A glutamate on a strand of the target, a Bacillota protein from a HicB family toxin-antitoxin system, sat where two helices of a 92-residue minibinder met the surface. Acidic loops and a helix bearing a tyrosine made up much of the remaining site. All the structures and outcomes here were computed, and none was tested by experiment.

Target sequence: MLHIYPAIFYHQNDDSYTVIFPDLNHLATEGENLEDAMAMATDCLAGYIHTMKAEHTKLPAPTPLEQVDLSAEDEEGEDYSDERGRFVSLVSVDVESYARTHFNKSVKKTLSIPRWMNDLAVARSINFSKTLQNALRRELGIEA

Starting binder sequence: MSESEELVKLILEIAKSGKSRTRFFRRFRKVLEKNGISPVDFAPVFELFSFGGRISDVVDERFAKVLEKFSKLSEEQKKKILEFLREFLESN

Predicted structure:
């Protein structure tokens, strides 16, 4: 099924684009040019919806394209003079199909551990992958 | 604490802080641009904010690429990024 949301595209002085989805908690991304910006917008839209569905969170209704306010994401007191222009476009993606080919990838690592450690871990039905990931998150300083 | 570890810590703290995401995105973008750093290389930082600082399968892989790009920056570029993040976190 296609999911479709409007996004505001901000053309920057360096010809890059910032993209913000007003309906999706200010979901934002950047692209080097228009083609890259649409690709990045499609990718981040798919990722956001995929995560929301995995968490069983209800998606907001999209704002109709003709009702989107180009100033909706503006902040009082901020300087916008270095933009070349703005427009609204629809971004669409078949999230299930996209996620199947672009998400949920893992890297296989071959490791050696002492035989006694392996045998005890196996006897306790320890999930090696999950245990390794938790330990790495702690070492990297990234804990959920 | 290494510069990469500090980067991750500051980004996560800002994402959890409740501060304006659109103000962060625009100001961070300007700091990157002023220091010769492509904002596109740091796009996954903006996505992480939409998830409230949570790491998901989608964000983990992309954020690893951000850390790789950060590690290749000059020491002056790294300092400018970290200074911005510290100041933004401490601002009202």
């Amino acid at each position: 099924m296609l999911h479709i949301y409007p996004a505001i595209f901000y053309h920057q002085n360096d010809d890059s684009y910032t993209v913000i989805f007003p309906d999706l908690n200010h979901l934002a991304t950047e692209g080097e040019n228009l083609e890259d910006a649409m690709a990045m917008a499609t990718d981040c839209l798919a990722g956001y919806i995929h995560t929301m569905k995995a968490e069983h969170t209800k998606l907001p209704a999209p704002t109709p394209l003709e009702q989107v306010d180009l100033s909706a994401e503006d902040e009082e007191g901020e300087d916008y003079s270095d933009e070349r222009g703005r427009f609204v476009s629809l971004v669409s993606v078949d999230v299930e199909s996209y996620a199947r080919t672009h998400f949920n990838k893992s890297v296989k690592k071959t490791l050696s551990i002492p035989r006694w450690m392996n045998d005890l871990a196996v006897a306790r039905s320890i999930n090696f992958s999950k245990t390794l990931q938790n330990a790495l998150r702690r070492e990297l300083g990234i804990e959920a | 604490m290494s510069e990469s570890e500090e980067l991750v810590k500051l980004i996560l703290e800002i994402a959890k802080s409740g501060k304006s995401r659109t103000r962060f995105f625009r100001r961070f973008r300007k700091v990157l641009e002023k220091n010769g750093i492509s904002p596109v290389d740091f796009a996954p930082v903006f996505e992480l904010f939409s998830f409230g600082g949570r790491i998901s399968d989608v964000v983990d892989e992309r954020f690893a690429k951000v850390l790789e790009k950060f590690s290749k920056l000059s020491e002056e570029q790294k300092k400018k990024i970290l200074e911005f993040l510290r100041e933004f976190l401490e601002s009202n």

Each mutant was made from the incumbent, the best design up to that point, and compared with it. Mutations were always in the binder.

Phe63 to Ile seemed to enhance predicted affinity. Neither side chain at this helix 4 position kept a steady contact with the target, and the small shifts elsewhere did not clearly explain the gain. The mutant became the incumbent.

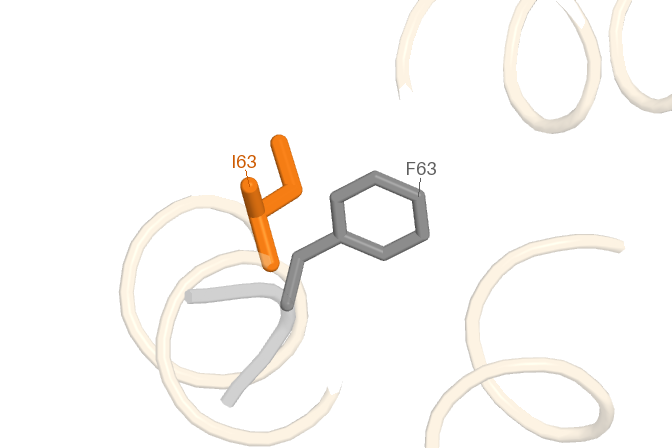
Phe63 to Ile, with the old side chain in gray and the new in orange; target residues, blue in other close-ups, were too distant to draw. Here and below, any dashes link polar atoms that lie close in one sampled model; the text goes by what most predictions agree on, which may be fewer bonds.

The Ser50 to Ala mutant was expected to bind more avidly than the incumbent, and it was kept. In helix 3, the serine had hydrogen-bonded to the target's backbone at Asn25, His26 and Leu27. Alanine gave up the hydroxyl but retained a backbone hydrogen bond to target Asn25 and still nestled against Asn25, Leu27 and Tyr48. A small nonpolar group probably suited this partly hydrophobic spot better.

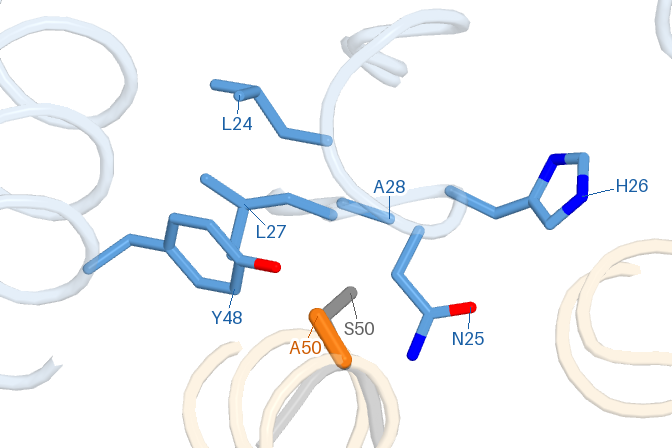
Ser50 to Ala, beside target Asn25, His26, Leu27 and Tyr48.

Carrying Arg54 to Trp, the binder was about unchanged in modelled binding, so the incumbent stayed. The loop arginine had touched target Met52 and formed a salt bridge with Glu55. Tryptophan spread across target Tyr48, Thr51, Met52, Glu55 and Thr57, and the broader packing may have just repaid the lost charge pair.

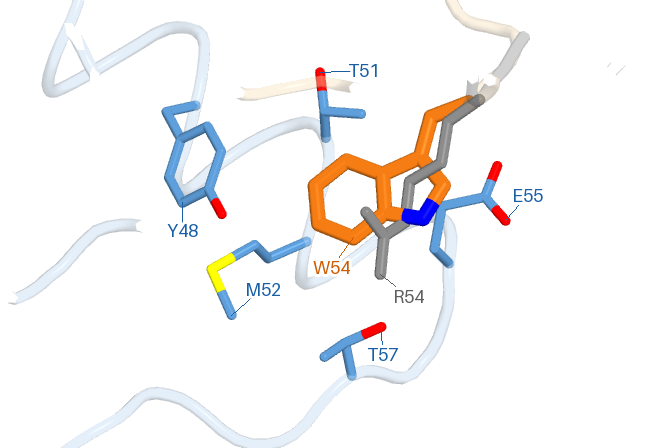
Arg54 to Trp, with target Tyr48, Thr51, Met52, Glu55 and Thr57.

Together, Arg23 to Asn, Glu33 to His, Val40 to Asn and Glu61 to Val severely compromised predicted affinity and were dropped. In helix 2, position 23 lost its salt bridges to target Glu75 and Glu78, and binder Arg27 also let go of Glu78. Asn40 in helix 3 no longer rested on target Glu30, while positions 33 and 61 had little contact before or after. Losing hold of the acidic loop was a plausible cause, though no mutation was tested separately.

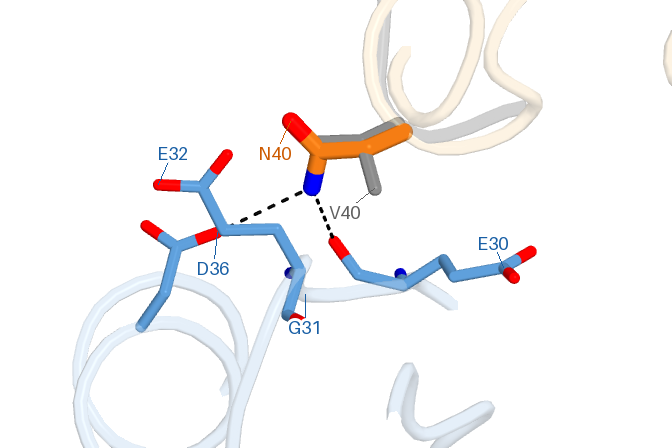
Val40 to Asn, near target Glu30, Gly31, Glu32 and Asp36.

Checked in silico, the combination of Glu47 to Thr, Phe51 to Met, Ile55 to Thr and Glu61 to Gln looked like a downgrade. In helix 3, Thr47 held the backbone of target Ala28 but exchanged contacts with Thr29 and Cys44 for Leu27, and Met51 missed target Gly47. Loop residue 55 came away from target Arg137 and Ala144, while position 61 stayed peripheral. Thinner packing overall may have been the cost, and the set was left behind.

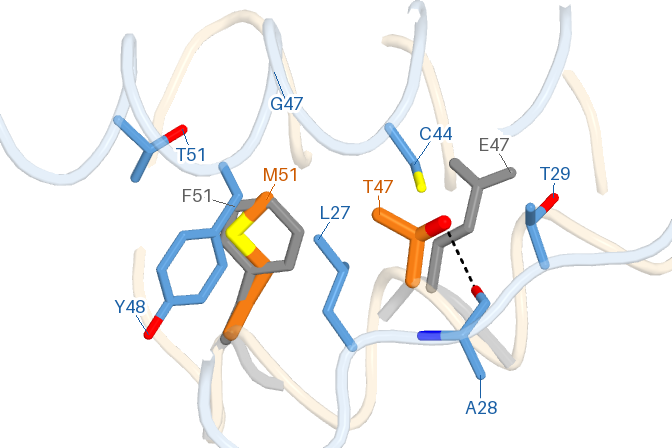
Glu47 to Thr and Phe51 to Met, with target Ala28, Thr29, Cys44, Tyr48 and Thr51.

The Ser56 to Arg variant was compared with the incumbent, and its predicted binding was judged worse. This loop serine had hydrogen-bonded to target Thr51. Arginine leaned on that residue instead and added a salt bridge to target Glu55, but binder Glu47, Ala50 and Arg54 each lost some packing. The new charge pair apparently did not make up for the disturbance.

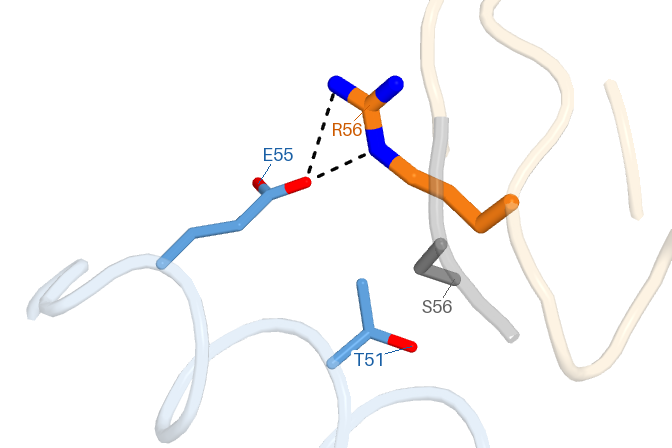
Ser56 to Arg, next to target Thr51 and Glu55.

Arg29 to Gly seemed to diminish computed affinity sharply. From helix 2, the arginine had made salt bridges with target Asp14 and Glu30, the strand glutamate, while hydrogen-bonding to Ser16 and lying against Gln12. Glycine kept none of this, and it also tends to destabilize helices.

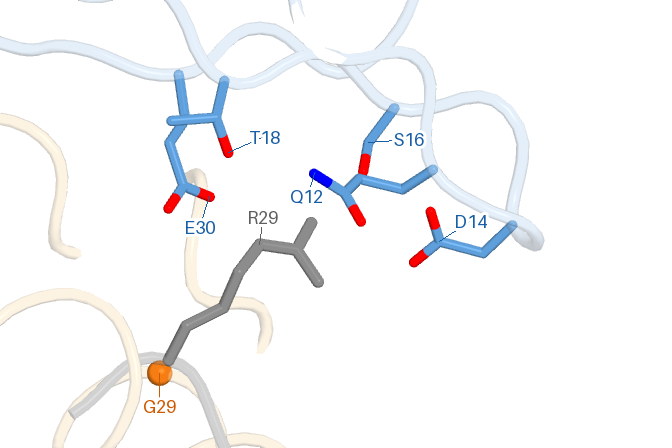
Arg29 to Gly, facing target Gln12, Asp14, Ser16 and Glu30.

The Arg29 to Met mutant was predicted to bind far less avidly than the incumbent. Methionine is long and comfortable in a helix, and it preserved the contact with target Gln12. The salt bridges and hydrogen bond were gone, however, which suggested that arginine's charged tip mattered more than its reach.

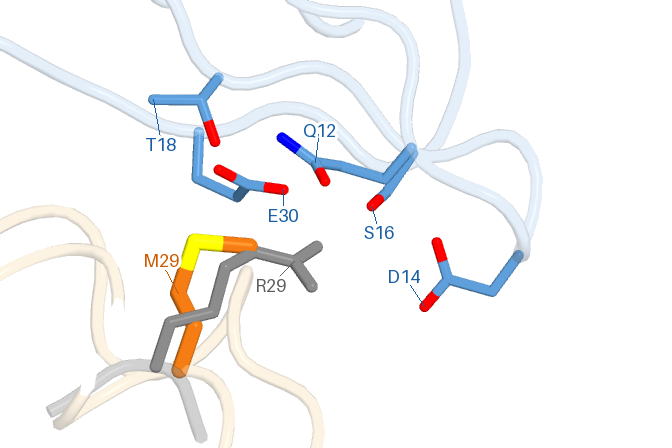
Arg29 to Met, with target Gln12, Asp14, Ser16 and Glu30.

With Arg29 to Trp, the binder was greatly impaired in modelled binding. The ring lay against target Glu30 but replaced none of the polar interactions. Bulk was evidently no substitute for a positive charge among these acids, and Arg29 stayed.

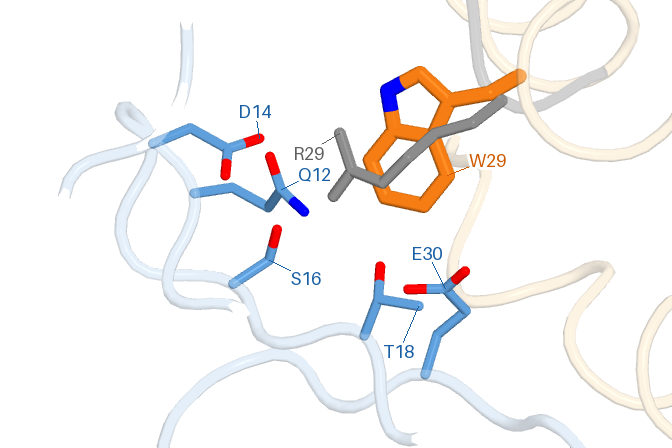
Arg29 to Trp, among target Gln12, Asp14, Ser16 and Glu30.

The mutations Lys9 to Glu, Ala50 to Ser, Phe51 to Leu and Ile55 to Asp jointly left predicted affinity about where it was. Glu9 in helix 1 had no lasting target contact, and Ser50 regained hydrogen bonds to the target's backbone. Leu51 still met target Tyr48 and Thr51, whereas Asp55 left target Arg137 and Ala144. Since serine alone had ranked below alanine, something in the set may have compensated, but the contacts did not show what. The incumbent remained.

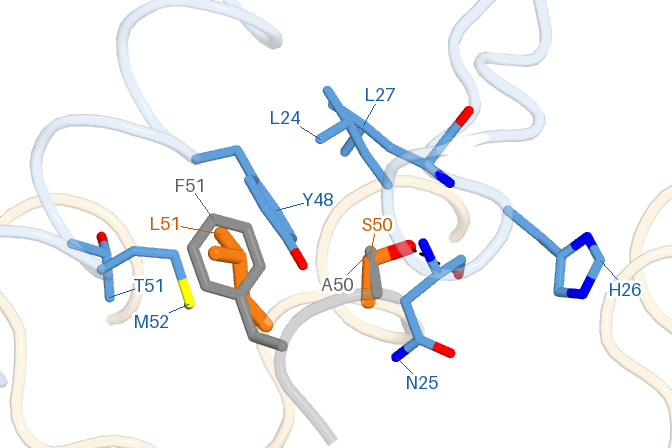
Ala50 to Ser and Phe51 to Leu, with target Asn25, Leu27, Tyr48 and Thr51.

In silico, Leu12 to Arg looked like an upgrade and was carried forward. The helix 1 leucine had touched target Ile142, while arginine found no steady partner. Elsewhere, binder Arg23 gained packing against target Glu78. Extra positive charge may have suited this acidic target, though the direct contacts offered no explanation.

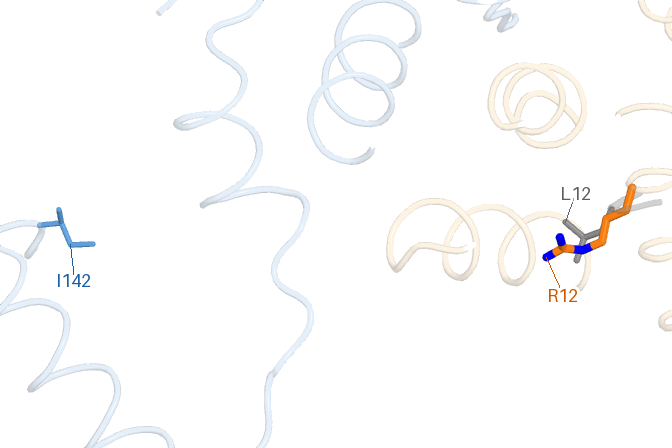
Leu12 to Arg, near target Ile142.

The Glu33 to Asn variant was judged better than the incumbent in computed binding and replaced it. In helix 2, the glutamate had sat close to target Asp14 and Asp82, which share its negative charge. Neutral asparagine only grazed Asp14, and binder Lys30 gained a salt bridge to target Asp82. Relief of repulsion was the likely benefit.

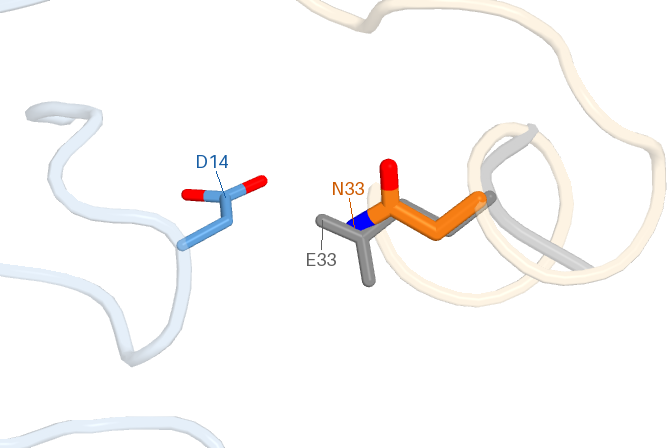
Glu33 to Asn, beside target Asp14.

Phe25 to Val appeared to lower predicted affinity, so the incumbent held. The helix 2 phenylalanine had covered target Ile20 and Ala28, but valine reached only Ala28. Binder Lys30 also lost its hold on target Asp79. In this background, new contacts made by binder Arg26 apparently fell short of offsetting those losses.

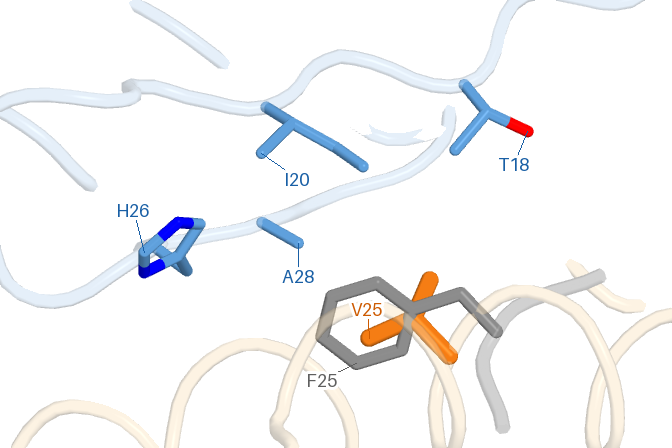
Phe25 to Val, with target Thr18, Ile20, His26 and Ala28.

The Ala50 to Gln mutant was expected to bind much less avidly than the incumbent. Glutamine still touched target Leu27 and Tyr48, but the backbone hydrogen bond to Asn25 disappeared, and contacts along binder helix 2 shifted. Taken with the serine results, this pointed to a space with room for only a small side chain.

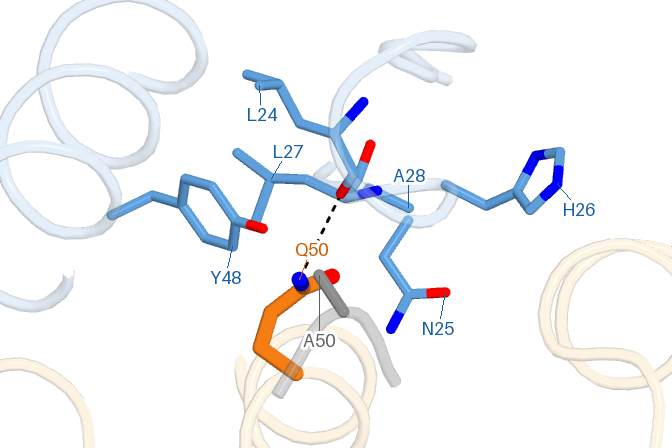
Ala50 to Gln, beside target Asn25, Leu27 and Tyr48.

Carrying Pro39 to Val, the binder was essentially unchanged in predicted binding, and the mutant was not adopted. Either residue at this helix 3 position rested against target Glu30, so one compact nonpolar side chain seemed able to stand in for the other.

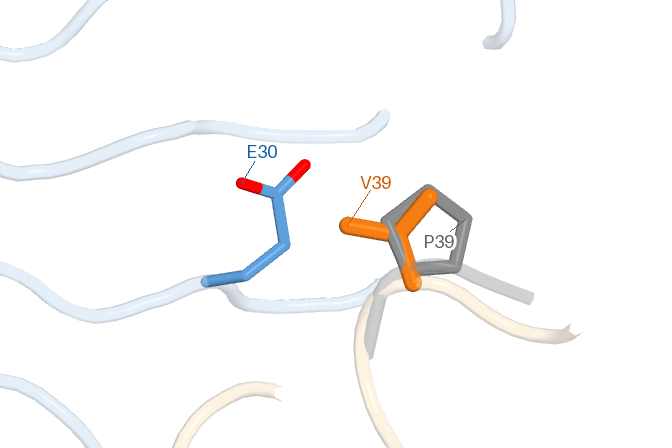
Pro39 to Val, next to target Glu30.

The Pro39 to Tyr mutation badly compromised modelled affinity. Tyrosine kept the contact with target Glu30 and hydrogen-bonded to Ser16, but binder Arg29 lost its own bond to that serine, along with its salt bridges to target Asp14 and Glu30. The large ring probably crowded the arginine out, with much the same result as replacing it.

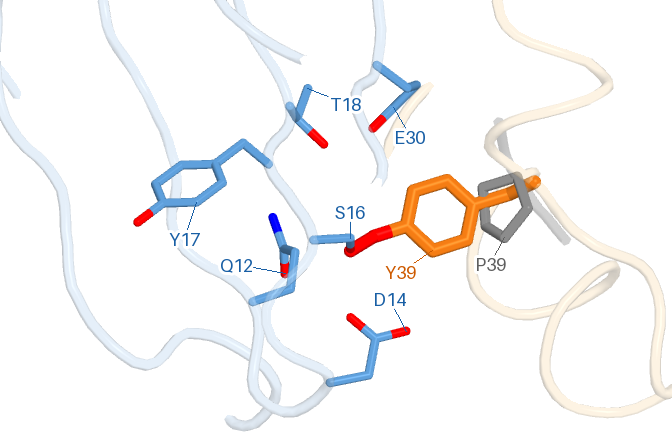
Pro39 to Tyr, with target Gln12, Asp14, Ser16 and Glu30.

Checked together in silico, Arg21 to Val, Phe25 to Val, Pro39 to Val and Glu47 to Arg looked like an upgrade, and all four entered the incumbent. Glu47 had sat near the like charge of target Asp43. Arg47 formed a salt bridge with it and kept the backbone hydrogen bond to target Ala28. In helix 2, Val21 stayed on target His26 but lost a hydrogen bond to Asn25, and Val25 moved onto target Thr18. Val39 remained against target Glu30.

The charge reversal was an appealing explanation, since Val25 alone had ranked worse and Val39 alone about level. Still, neither Arg47 nor Val21 was tried by itself, so the credit belonged to the group.

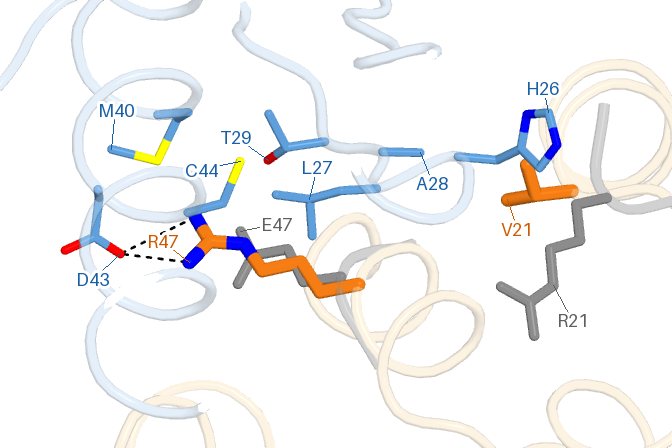
Glu47 to Arg and Arg21 to Val, with target His26, Ala28, Asp43 and Cys44.

Set against the incumbent, the Arg62 to Phe variant was judged far worse in predicted binding. The helix 4 arginine had formed a salt bridge with target Asp43. Phenylalanine made no stable contact, and the whole binder shifted on the target, suggesting that Arg62 had helped fix its position even with Arg47 present.

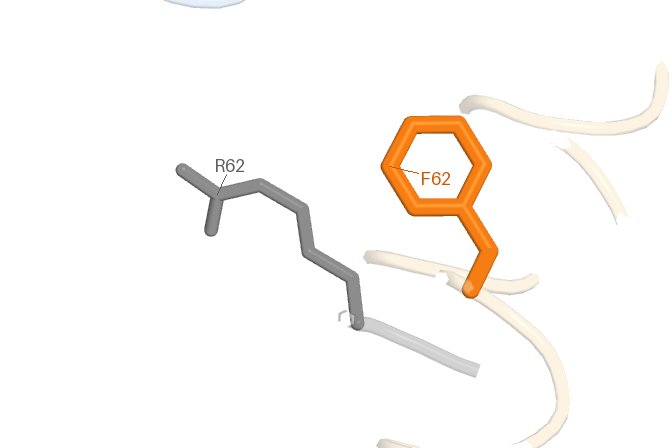
Arg62 to Phe, with the old binder laid onto the new pose and no target residue near enough to draw.

Arg12 to Lys seemed to leave computed affinity intact. By this stage Arg12 was hydrogen-bonding to the backbone of target Glu143, and lysine did the same. With charge and contact both preserved, the two looked interchangeable, and arginine stayed.

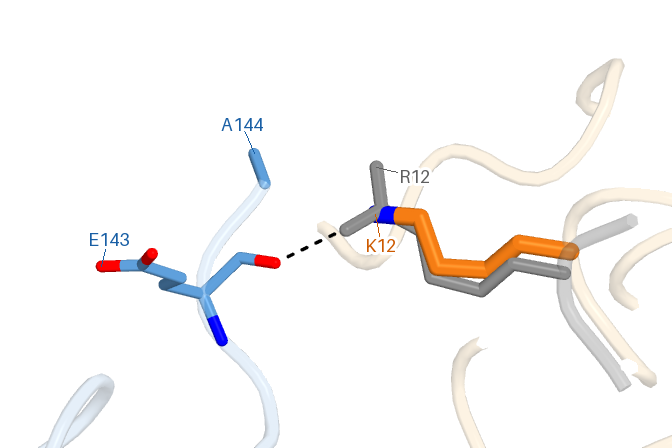
Arg12 to Lys, near target Glu143 and Ala144.

The best design overall carried Leu12 to Arg, Arg21 to Val, Phe25 to Val, Glu33 to Asn, Pro39 to Val, Glu47 to Arg, Ser50 to Ala and Phe63 to Ile. It ranked far above the start in predicted binding, and its interface was modelled with confidence.

Final binder sequence: MSESEELVKLIREIAKSGKSVTRFVRRFRKVLNKNGISVVDFAPVFRLFAFGGRISDVVDERIAKVLEKFSKLSEEQKKKILEFLREFLESN

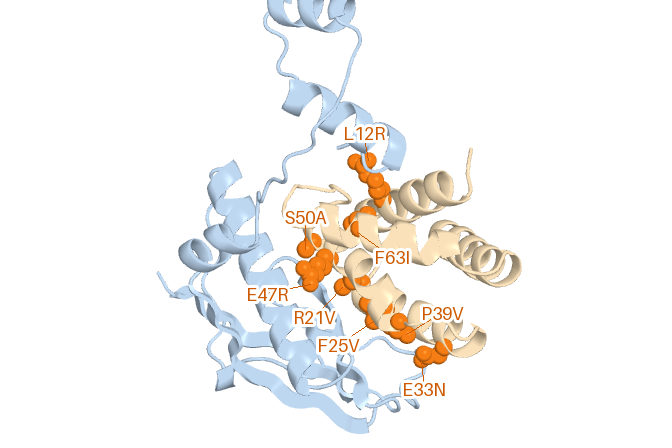
The final complex, with the target in pale blue, the binder in pale orange and side chains that differed from the start as orange spheres.

The predictions favored a binder that met this target's acids with well-placed positive charge. Binder Arg29, facing target Asp14, Ser16 and Glu30, and binder Arg62, facing target Asp43, were the clearest anchors. Binder Arg23 at the target's Glu75 loop and binder Arg47 at target Asp43 fitted the pattern, although their evidence came only from combined mutations. At the edges, the models preferred arginine or lysine at binder position 12 and neutral asparagine over glutamate at 33.

For packing, they favored alanine at binder position 50, against target Leu27 and Tyr48, and a compact proline or valine at 39. Position 25 did better with phenylalanine unless valine came with its companion mutations, and isoleucine beat phenylalanine at 63 for no visible reason. The things to avoid were stripping the charge from the anchors, adding bulk at 39 or 50, and placing an acid beside the target's own. Even a new salt bridge, as with arginine at binder position 56, could accompany a predicted loss when existing contacts gave way.